A minibinder against a pyridoxamine 5'-phosphate oxidase family protein

Let us begin with the surface that the binder covered. On the target, a pyridoxamine 5'-phosphate oxidase family protein, it was made almost entirely of beta strands, with a small contribution from a loop. Nonpolar residues such as valine, leucine, isoleucine and phenylalanine shared it with glycines, with uncharged polar side chains and with negatively charged glutamates.

The target had this sequence: MLTDPRGLRELTADEALRRLGGVPVGRIVFTSNALPTIRPVNHRLVDGAVVLRCHGGAAVLGAVGQVVAYEADEIDLASRLAWSVIATGIAGEVSDPDELAQLERLVEPWLAHDMTHTIRIRPQLVTGFEVIAADQPTDARHPPPMGESMLAQPG

The binder, 80 residues long, started from this one: NKVESRAEILEQERKDQEGAKKLIELKEKGLLTVRGKPDGTIVARMTDENGKPHVFRKKIIHGFLEDFLAVLAQLAKILQ

Computed backbone of the complex, before any changes:
């Protein structure tokens, strides 16, 4: 629990996806051998979906067909600003040749010569937070909607 | 007695994933919300397959990812 006077602000789904799409690395959380497994991967956000590429022996292929969580964050130690986003959905492998060709044009190769599989996660549940400065209260007046949850808890 | 074998562990994994898929189905039907609140609480509201409401609240103690996954796991267990 933070004793710092700074607070947390809930991100809208659109803000959260924009933040996720603005960084090149995240973490996919899935189940392998009855254990939660976390793998850092490079990704792109394409048409609202998380797209990643991997080689044929990669452990992340075990996530195909599962409900997975995909997390991305950014921490600026100098300013102490941070955000964290989780996109949850079913991981699927992209195999249609026309879709693969389009995705290959949009996703710059990271280690393209070794990457023969494409996994896509269509977010069904998106949540996120950011750290806000203590002198910028979000409820001083009727602030812009942040998913309307603040109106349900006035106290 | 090793009755709780590797096969039994893998069966529980299958059940856990089935519950998680049911959560996604409920979200698609508008019957699940999971929200993070500014006070550092995760609040989930779910109407299950039998129409029974569930509300779960969890304070973020360990970190957003870990506590969020714990909430989803608990909800998925209800749906098994």

At each step a script made a change to the template, meaning the best design so far, and the variant replaced the template only if it came out ahead. All the structures and binding outcomes that follow were computed by a model, and none was measured.

Step 1. We began with Q17->H, in the binder's first helix, and predicted binding stayed about the same. A flexible amide gave way to an imidazole ring, which can also donate and accept hydrogen bonds. The model could not place either version on the target with confidence, so there were no reliable contacts to compare. The starting design remained the template.

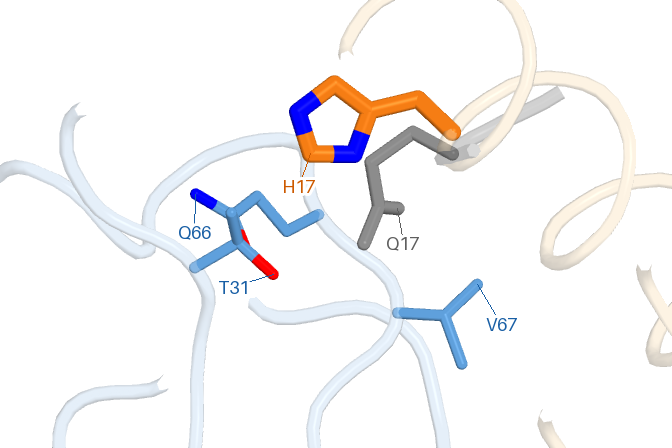
The Q17->H change, with the old side chain in gray, the new one in orange, and target residues T31, Q66 and V67 in blue. Here and below, any dashes link polar atoms that lie close in one sampled model; the text follows the consensus of the predictions, so the two can differ.

Step 2. Next came P38->V, in a binder loop, which left the design about as likely to bind, by the model, as before. Replacing proline frees the backbone and restores an amide hydrogen, while valine keeps the position small and nonpolar. The binder's placement was uncertain with either residue, and the proline stayed.

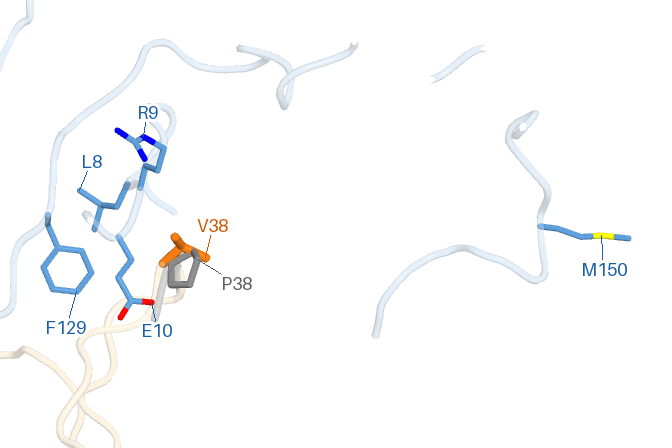
The P38->V change, shown with target residues L8, R9, E10 and F129.

Step 3. With L65->K, in the second helix, predicted binding was weaker. Neither design settled convincingly on the target, so we can reason only from chemistry. Lysine put a positive charge where there had been plain hydrocarbon, which would be costly if this position needed to be buried. The change was dropped.

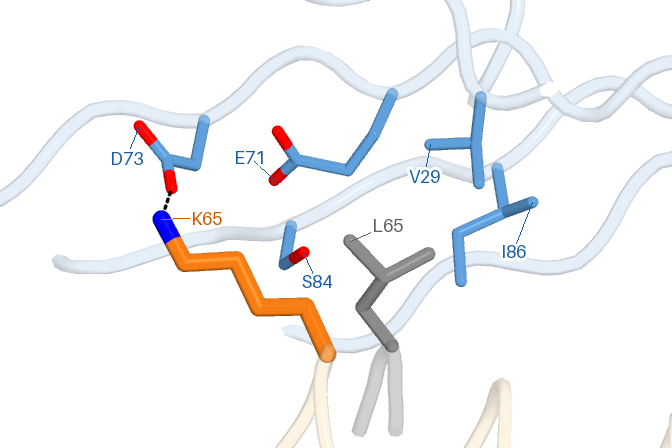
The L65->K change, shown with target residues V29, E71, D73 and I86.

Step 4. One residue earlier in that helix, F64->I gave a poorer predicted binder. Isoleucine kept the position hydrophobic, but it is smaller than phenylalanine and branches close to the backbone. Either the lost ring or the new branching might have been responsible, and without a dependable placement the contacts could not tell us which. The template kept F64.

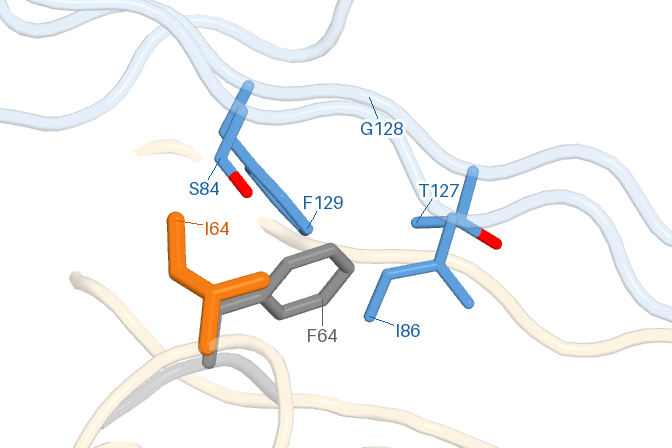
The F64->I change among target residues S84, I86, T127, G128 and F129.

Step 5. At the same position, F64->L was predicted to impair binding. Again there were no trustworthy contacts, but the comparison with isoleucine was useful. Leucine sits comfortably in helices and still fell short, which suggested that the missing ingredient in both variants was the size or flat shape of the aromatic ring. The template was unchanged.

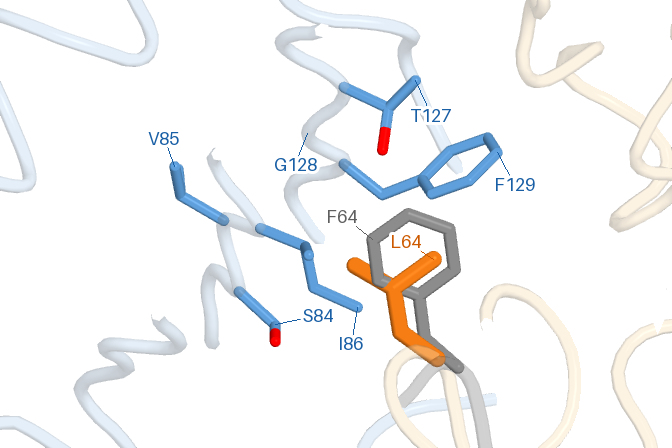
The F64->L change among target residues S84, V85, I86, T127 and F129.

Step 6. Back in the first helix, I24->E made the design less likely to bind, by the model. A nonpolar side chain became a carboxylate, which strongly prefers water, so the position may have needed its hydrophobic character. That was only an inference, since the docking was uncertain both before and after. The glutamate was not kept.

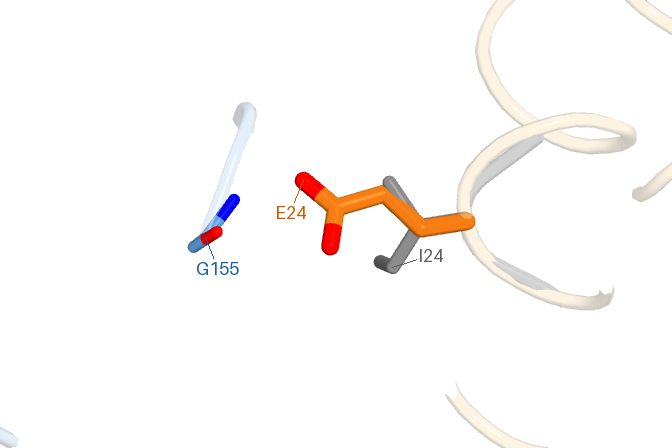
The I24->E change and target residue G155, with the old binder laid onto the variant's pose.

Step 7. The change E13->Q, also in the first helix, made little difference to predicted binding. It removed a negative charge while preserving nearly the same length and shape. Neutralizing this side chain did not give the binder a well-defined place on the target, and we stayed with the starting design.

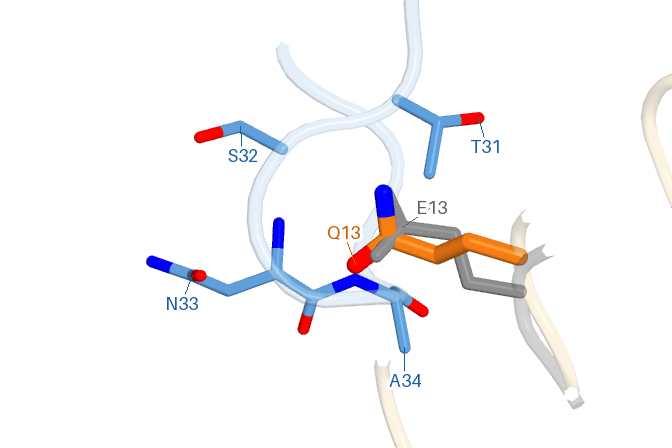
The E13->Q change beside target residues T31, S32, N33 and A34.

Step 8. Predicted binding was weaker after K27->Y, further along the same helix. A long, flexible side chain ending in an amine was traded for a broad phenol ring. The loss could have reflected the missing amine or the added bulk, but neither design was positioned securely enough for contacts to explain it. The lysine remained.

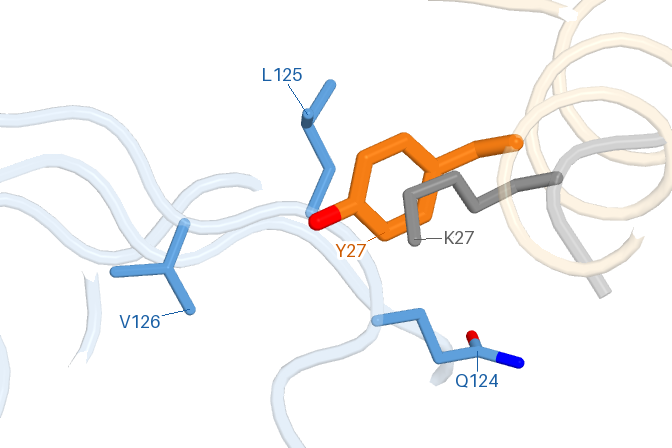
The K27->Y change beside target residues Q124, L125 and V126.

Step 9. Then came I24->L, and predicted binding was far stronger. Where the template had lacked a reliable placement, the variant had one, with the binder's L24 resting against the target's V67, G89 and Q124. Notice that isoleucine and leucine have the same atoms and differ only in where they branch. Leucine favors a helix more and carries its fork further out, where it could plausibly fill the space over G89, which has no side chain. Together with the glutamate result, this pointed to a need for both nonpolar character and a particular shape. The L24 variant became the template.

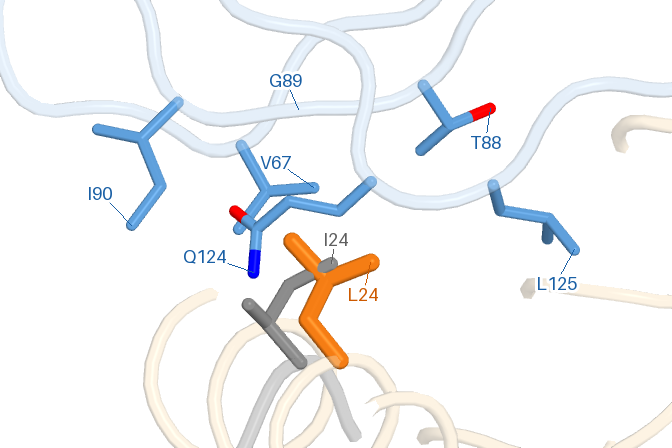
The I24->L change, shown with target residues V67, G89, Q124 and L125.

Step 10. On this new template, the loop change D39->L produced a much poorer predicted binder. The binder's D39 had only grazed the target's P154, yet with leucine the model no longer placed the binder confidently. So slight a contact did not explain so large a loss. Aspartate often stabilizes turns, and the cause may have lain in the shape of the binder's own loop. We kept D39.

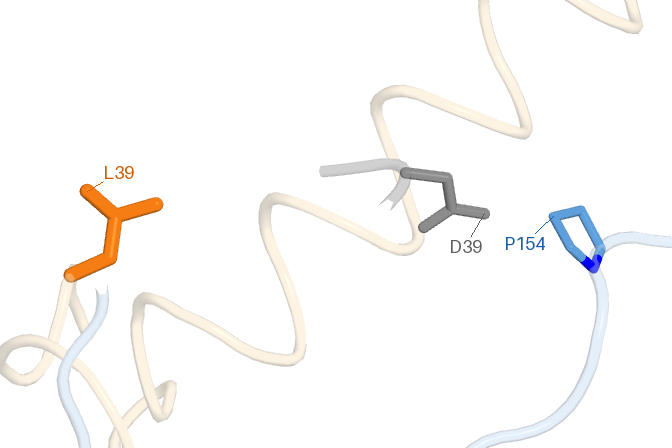
The D39->L change and target residue P154, with the variant laid onto the template's pose.

Step 11. With E13->I, the modelled interface deteriorated sharply. The binder's glutamate had lain against the target's T31, and isoleucine kept that contact while also reaching the target's A34. Touching more of the target was evidently no guarantee of a better fit. Glutamine had been neutral here, although on the earlier template, so a stiff, branched side chain in the helix seemed a likelier cause than the lost charge. The change was discarded.

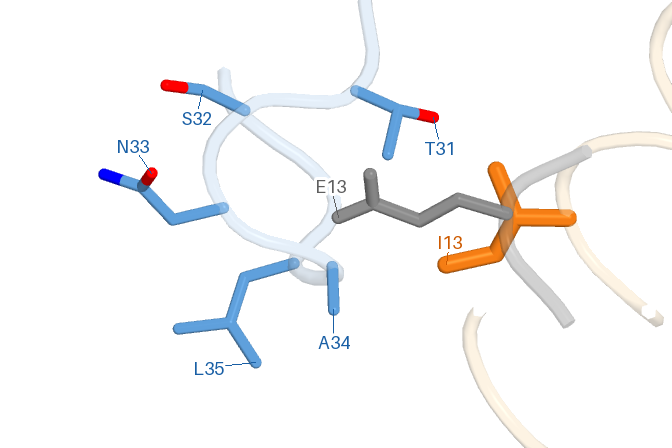
The E13->I change beside the target stretch from T31 to L35.

Step 12. The change E28->Y, in the first helix, was predicted to impair binding. The binder's E28 had made only glancing contact with the target's Q124, and tyrosine, for all its size, found no consistent partner on the target. The contacts said little about why this mattered. Perhaps a soluble, helix-friendly glutamate simply suited the rim of the interface better, and it stayed in the template.

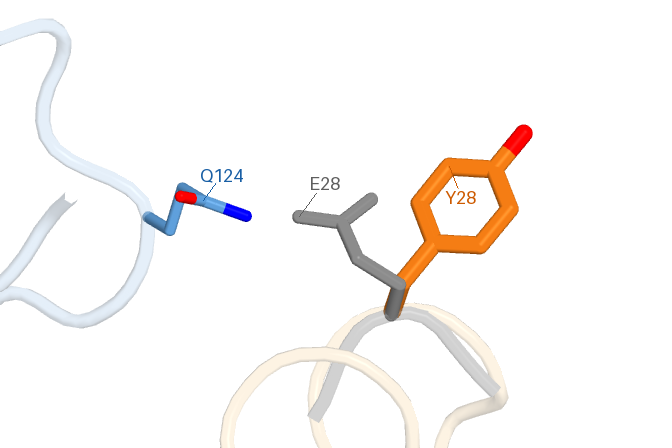
The E28->Y change, shown with target residue Q124.

Step 13. In the second helix, L65->W left the design far less likely to bind, by the model. The binder's L65 had nestled against the target's V29, E71 and I86, whereas with tryptophan the whole placement became uncertain. The double ring was probably too large for that space. Recall that lysine had also lost here, despite the prospect of pairing with E71, so the site appeared to prefer an uncharged side chain of moderate size. The leucine was retained.

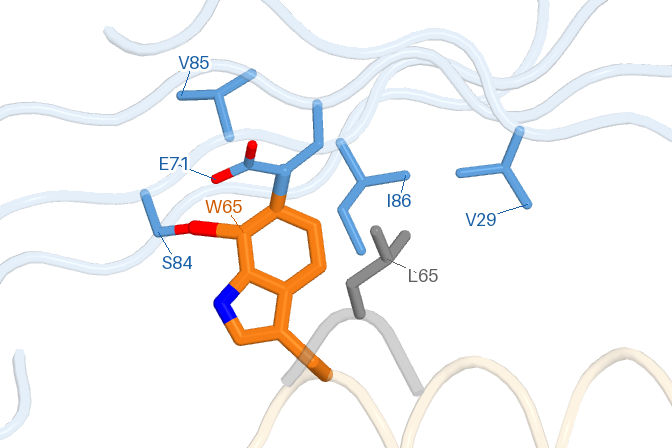
The L65->W change among target residues V29, E71, S84, V85 and I86.

Step 14. After F64->A, predicted binding was much weaker. In the template, the binder's ring had spread across the target's S84, I86, T127, G128 and F129, and with only a methyl group left, the model lost confidence in where the binder sat. A glycine in a strand, such as G128, leaves a shallow hollow that an aromatic ring can cover. That reading also fitted the earlier losses with isoleucine and leucine. The template kept its phenylalanine.

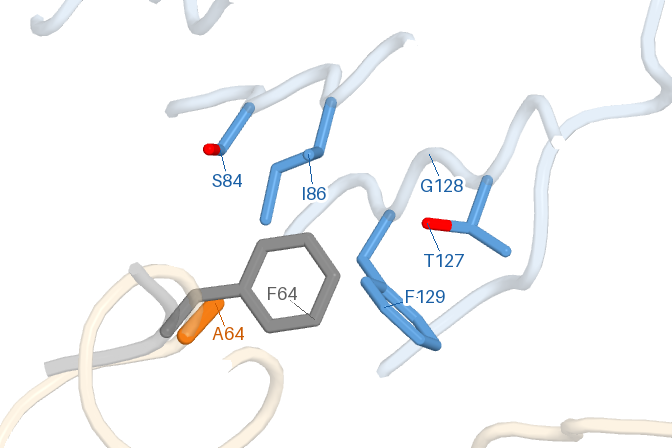
The F64->A change among target residues S84, I86, T127, G128 and F129.

Step 15. Returning to the first helix, E13->A gave a better predicted binder. The contact at this position moved from the target's T31 to its A34, and further along the helix the binder's K27 gained a hydrogen bond to the backbone of the target's Q124. Alanine is small and strongly favors helices, so it may have let this helix settle more snugly. That would fit the whole series, in which similarly sized glutamine made little difference and branched isoleucine did harm. The template now carried A13 and L24.

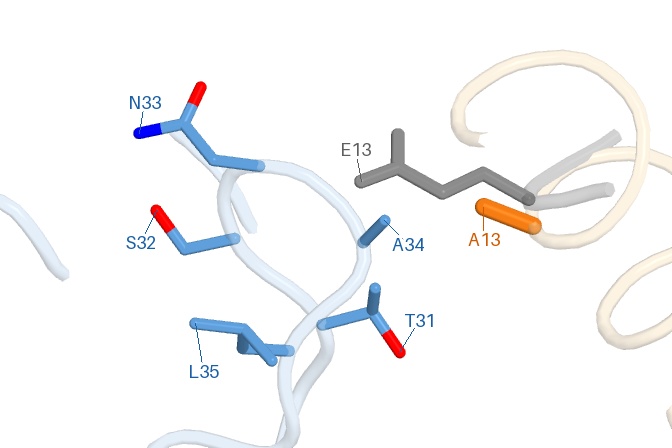
The E13->A change beside the target stretch from T31 to L35.

Step 16. The change K27->I was predicted to impair binding severely. Isoleucine still touched the target's L125, as lysine had, but the hydrogen bond to the backbone of the target's Q124 was gone. The binder also shifted, and its V34 lost a backbone hydrogen bond to the target's T127. Lysine seemed to do two jobs, packing with its hydrocarbon stem and bonding with its tip. Neither isoleucine nor the earlier tyrosine offered the same flexible reach and charge, and K27 stayed.

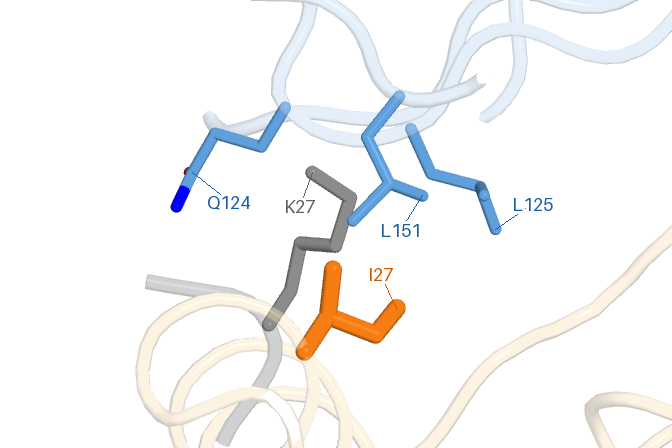
The K27->I change, shown with target residues Q124, L125 and L151.

Step 17. With G36->V, in the binder's first strand, the modelled interface improved greatly. Glycine had only brushed the target's E10 and T127, while valine made a backbone hydrogen bond to E10 and leaned on the target's F129. Elsewhere, the binder's F64 gained contact with the target's V85, although the backbone hydrogen bond from binder V34 to target T127 was lost. Branching near the backbone suits a strand, so valine probably steadied this segment while adding nonpolar surface. V36 joined A13 and L24 in the template.

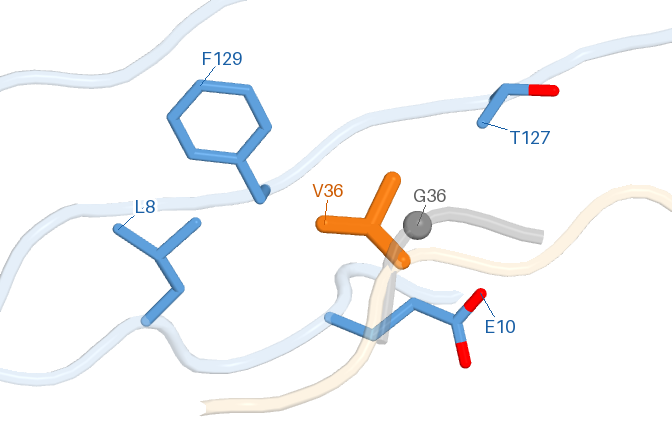
The G36->V change, shown with target residues L8, E10, T127 and F129.

Step 18. The change F64->M made a far poorer predicted binder. Methionine still reached the target's S84, I86, T127 and F129, but gave up the ring's contacts with V85 and G128. The binder moved, and a new contact between its F68 and the target's L125 did not make up the difference. A flexible chain apparently could not cover this patch as a flat ring did, and the change was rejected.

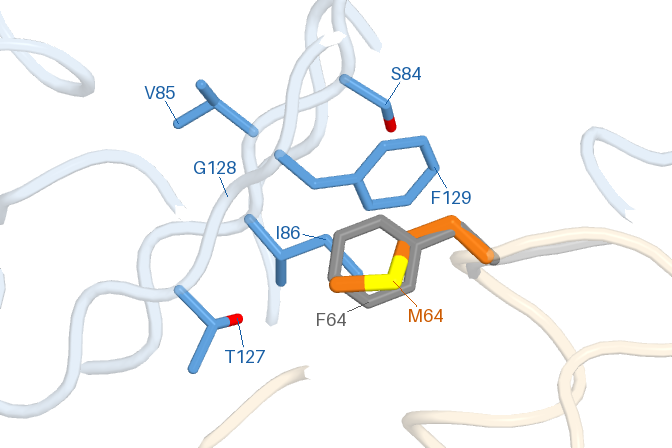
The F64->M change among target residues S84, V85, I86, T127, G128 and F129.

The best design overall was therefore the one from step 17, carrying E13->A + I24->L + G36->V. Its predicted binding was far stronger than that of the starting design, and the model was confident in its interface.

Its sequence was: NKVESRAEILEQARKDQEGAKKLLELKEKGLLTVRVKPDGTIVARMTDENGKPHVFRKKIIHGFLEDFLAVLAQLAKILQ

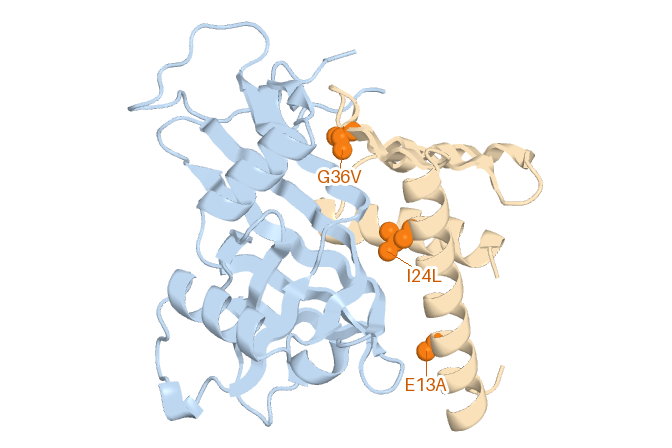
The whole final complex, with the target in pale blue, the binder in pale orange, and the side chains that differ from the start as orange spheres.

So what did this target want from a binder? On the second helix, the predictions favored an aromatic ring at F64, lying over the target's I86, G128 and F129, and a medium-sized nonpolar side chain at L65. On the first helix, they favored small A13 beside the target's A34, L24 over its V67 and G89, and long, flexible K27 along its L125. In the binder's strand, they favored branched V36, next to the target's E10 and F129.

Other binder residues completed the modelled interface, though their preferences were tested little or not at all. Q17, A20 and K21 gathered around the target's V67, R35 formed a salt bridge with the target's E10, and P38 made a backbone hydrogen bond with the target's L8. The binder's V34, F68, L69 and L72 added nonpolar packing.

As for what to avoid in the binder, the predictions went against non-aromatic replacements at 64, lysine or a bulky ring at 65, a negative charge at 24, and isoleucine or tyrosine at 27. They also went against isoleucine at 13, and against trading the peripheral E28 and D39 for more hydrophobic residues. They favored nonpolar side chains where the shape matched both the target's surface and the binder's own backbone, with those two acidic residues left in place at the rim.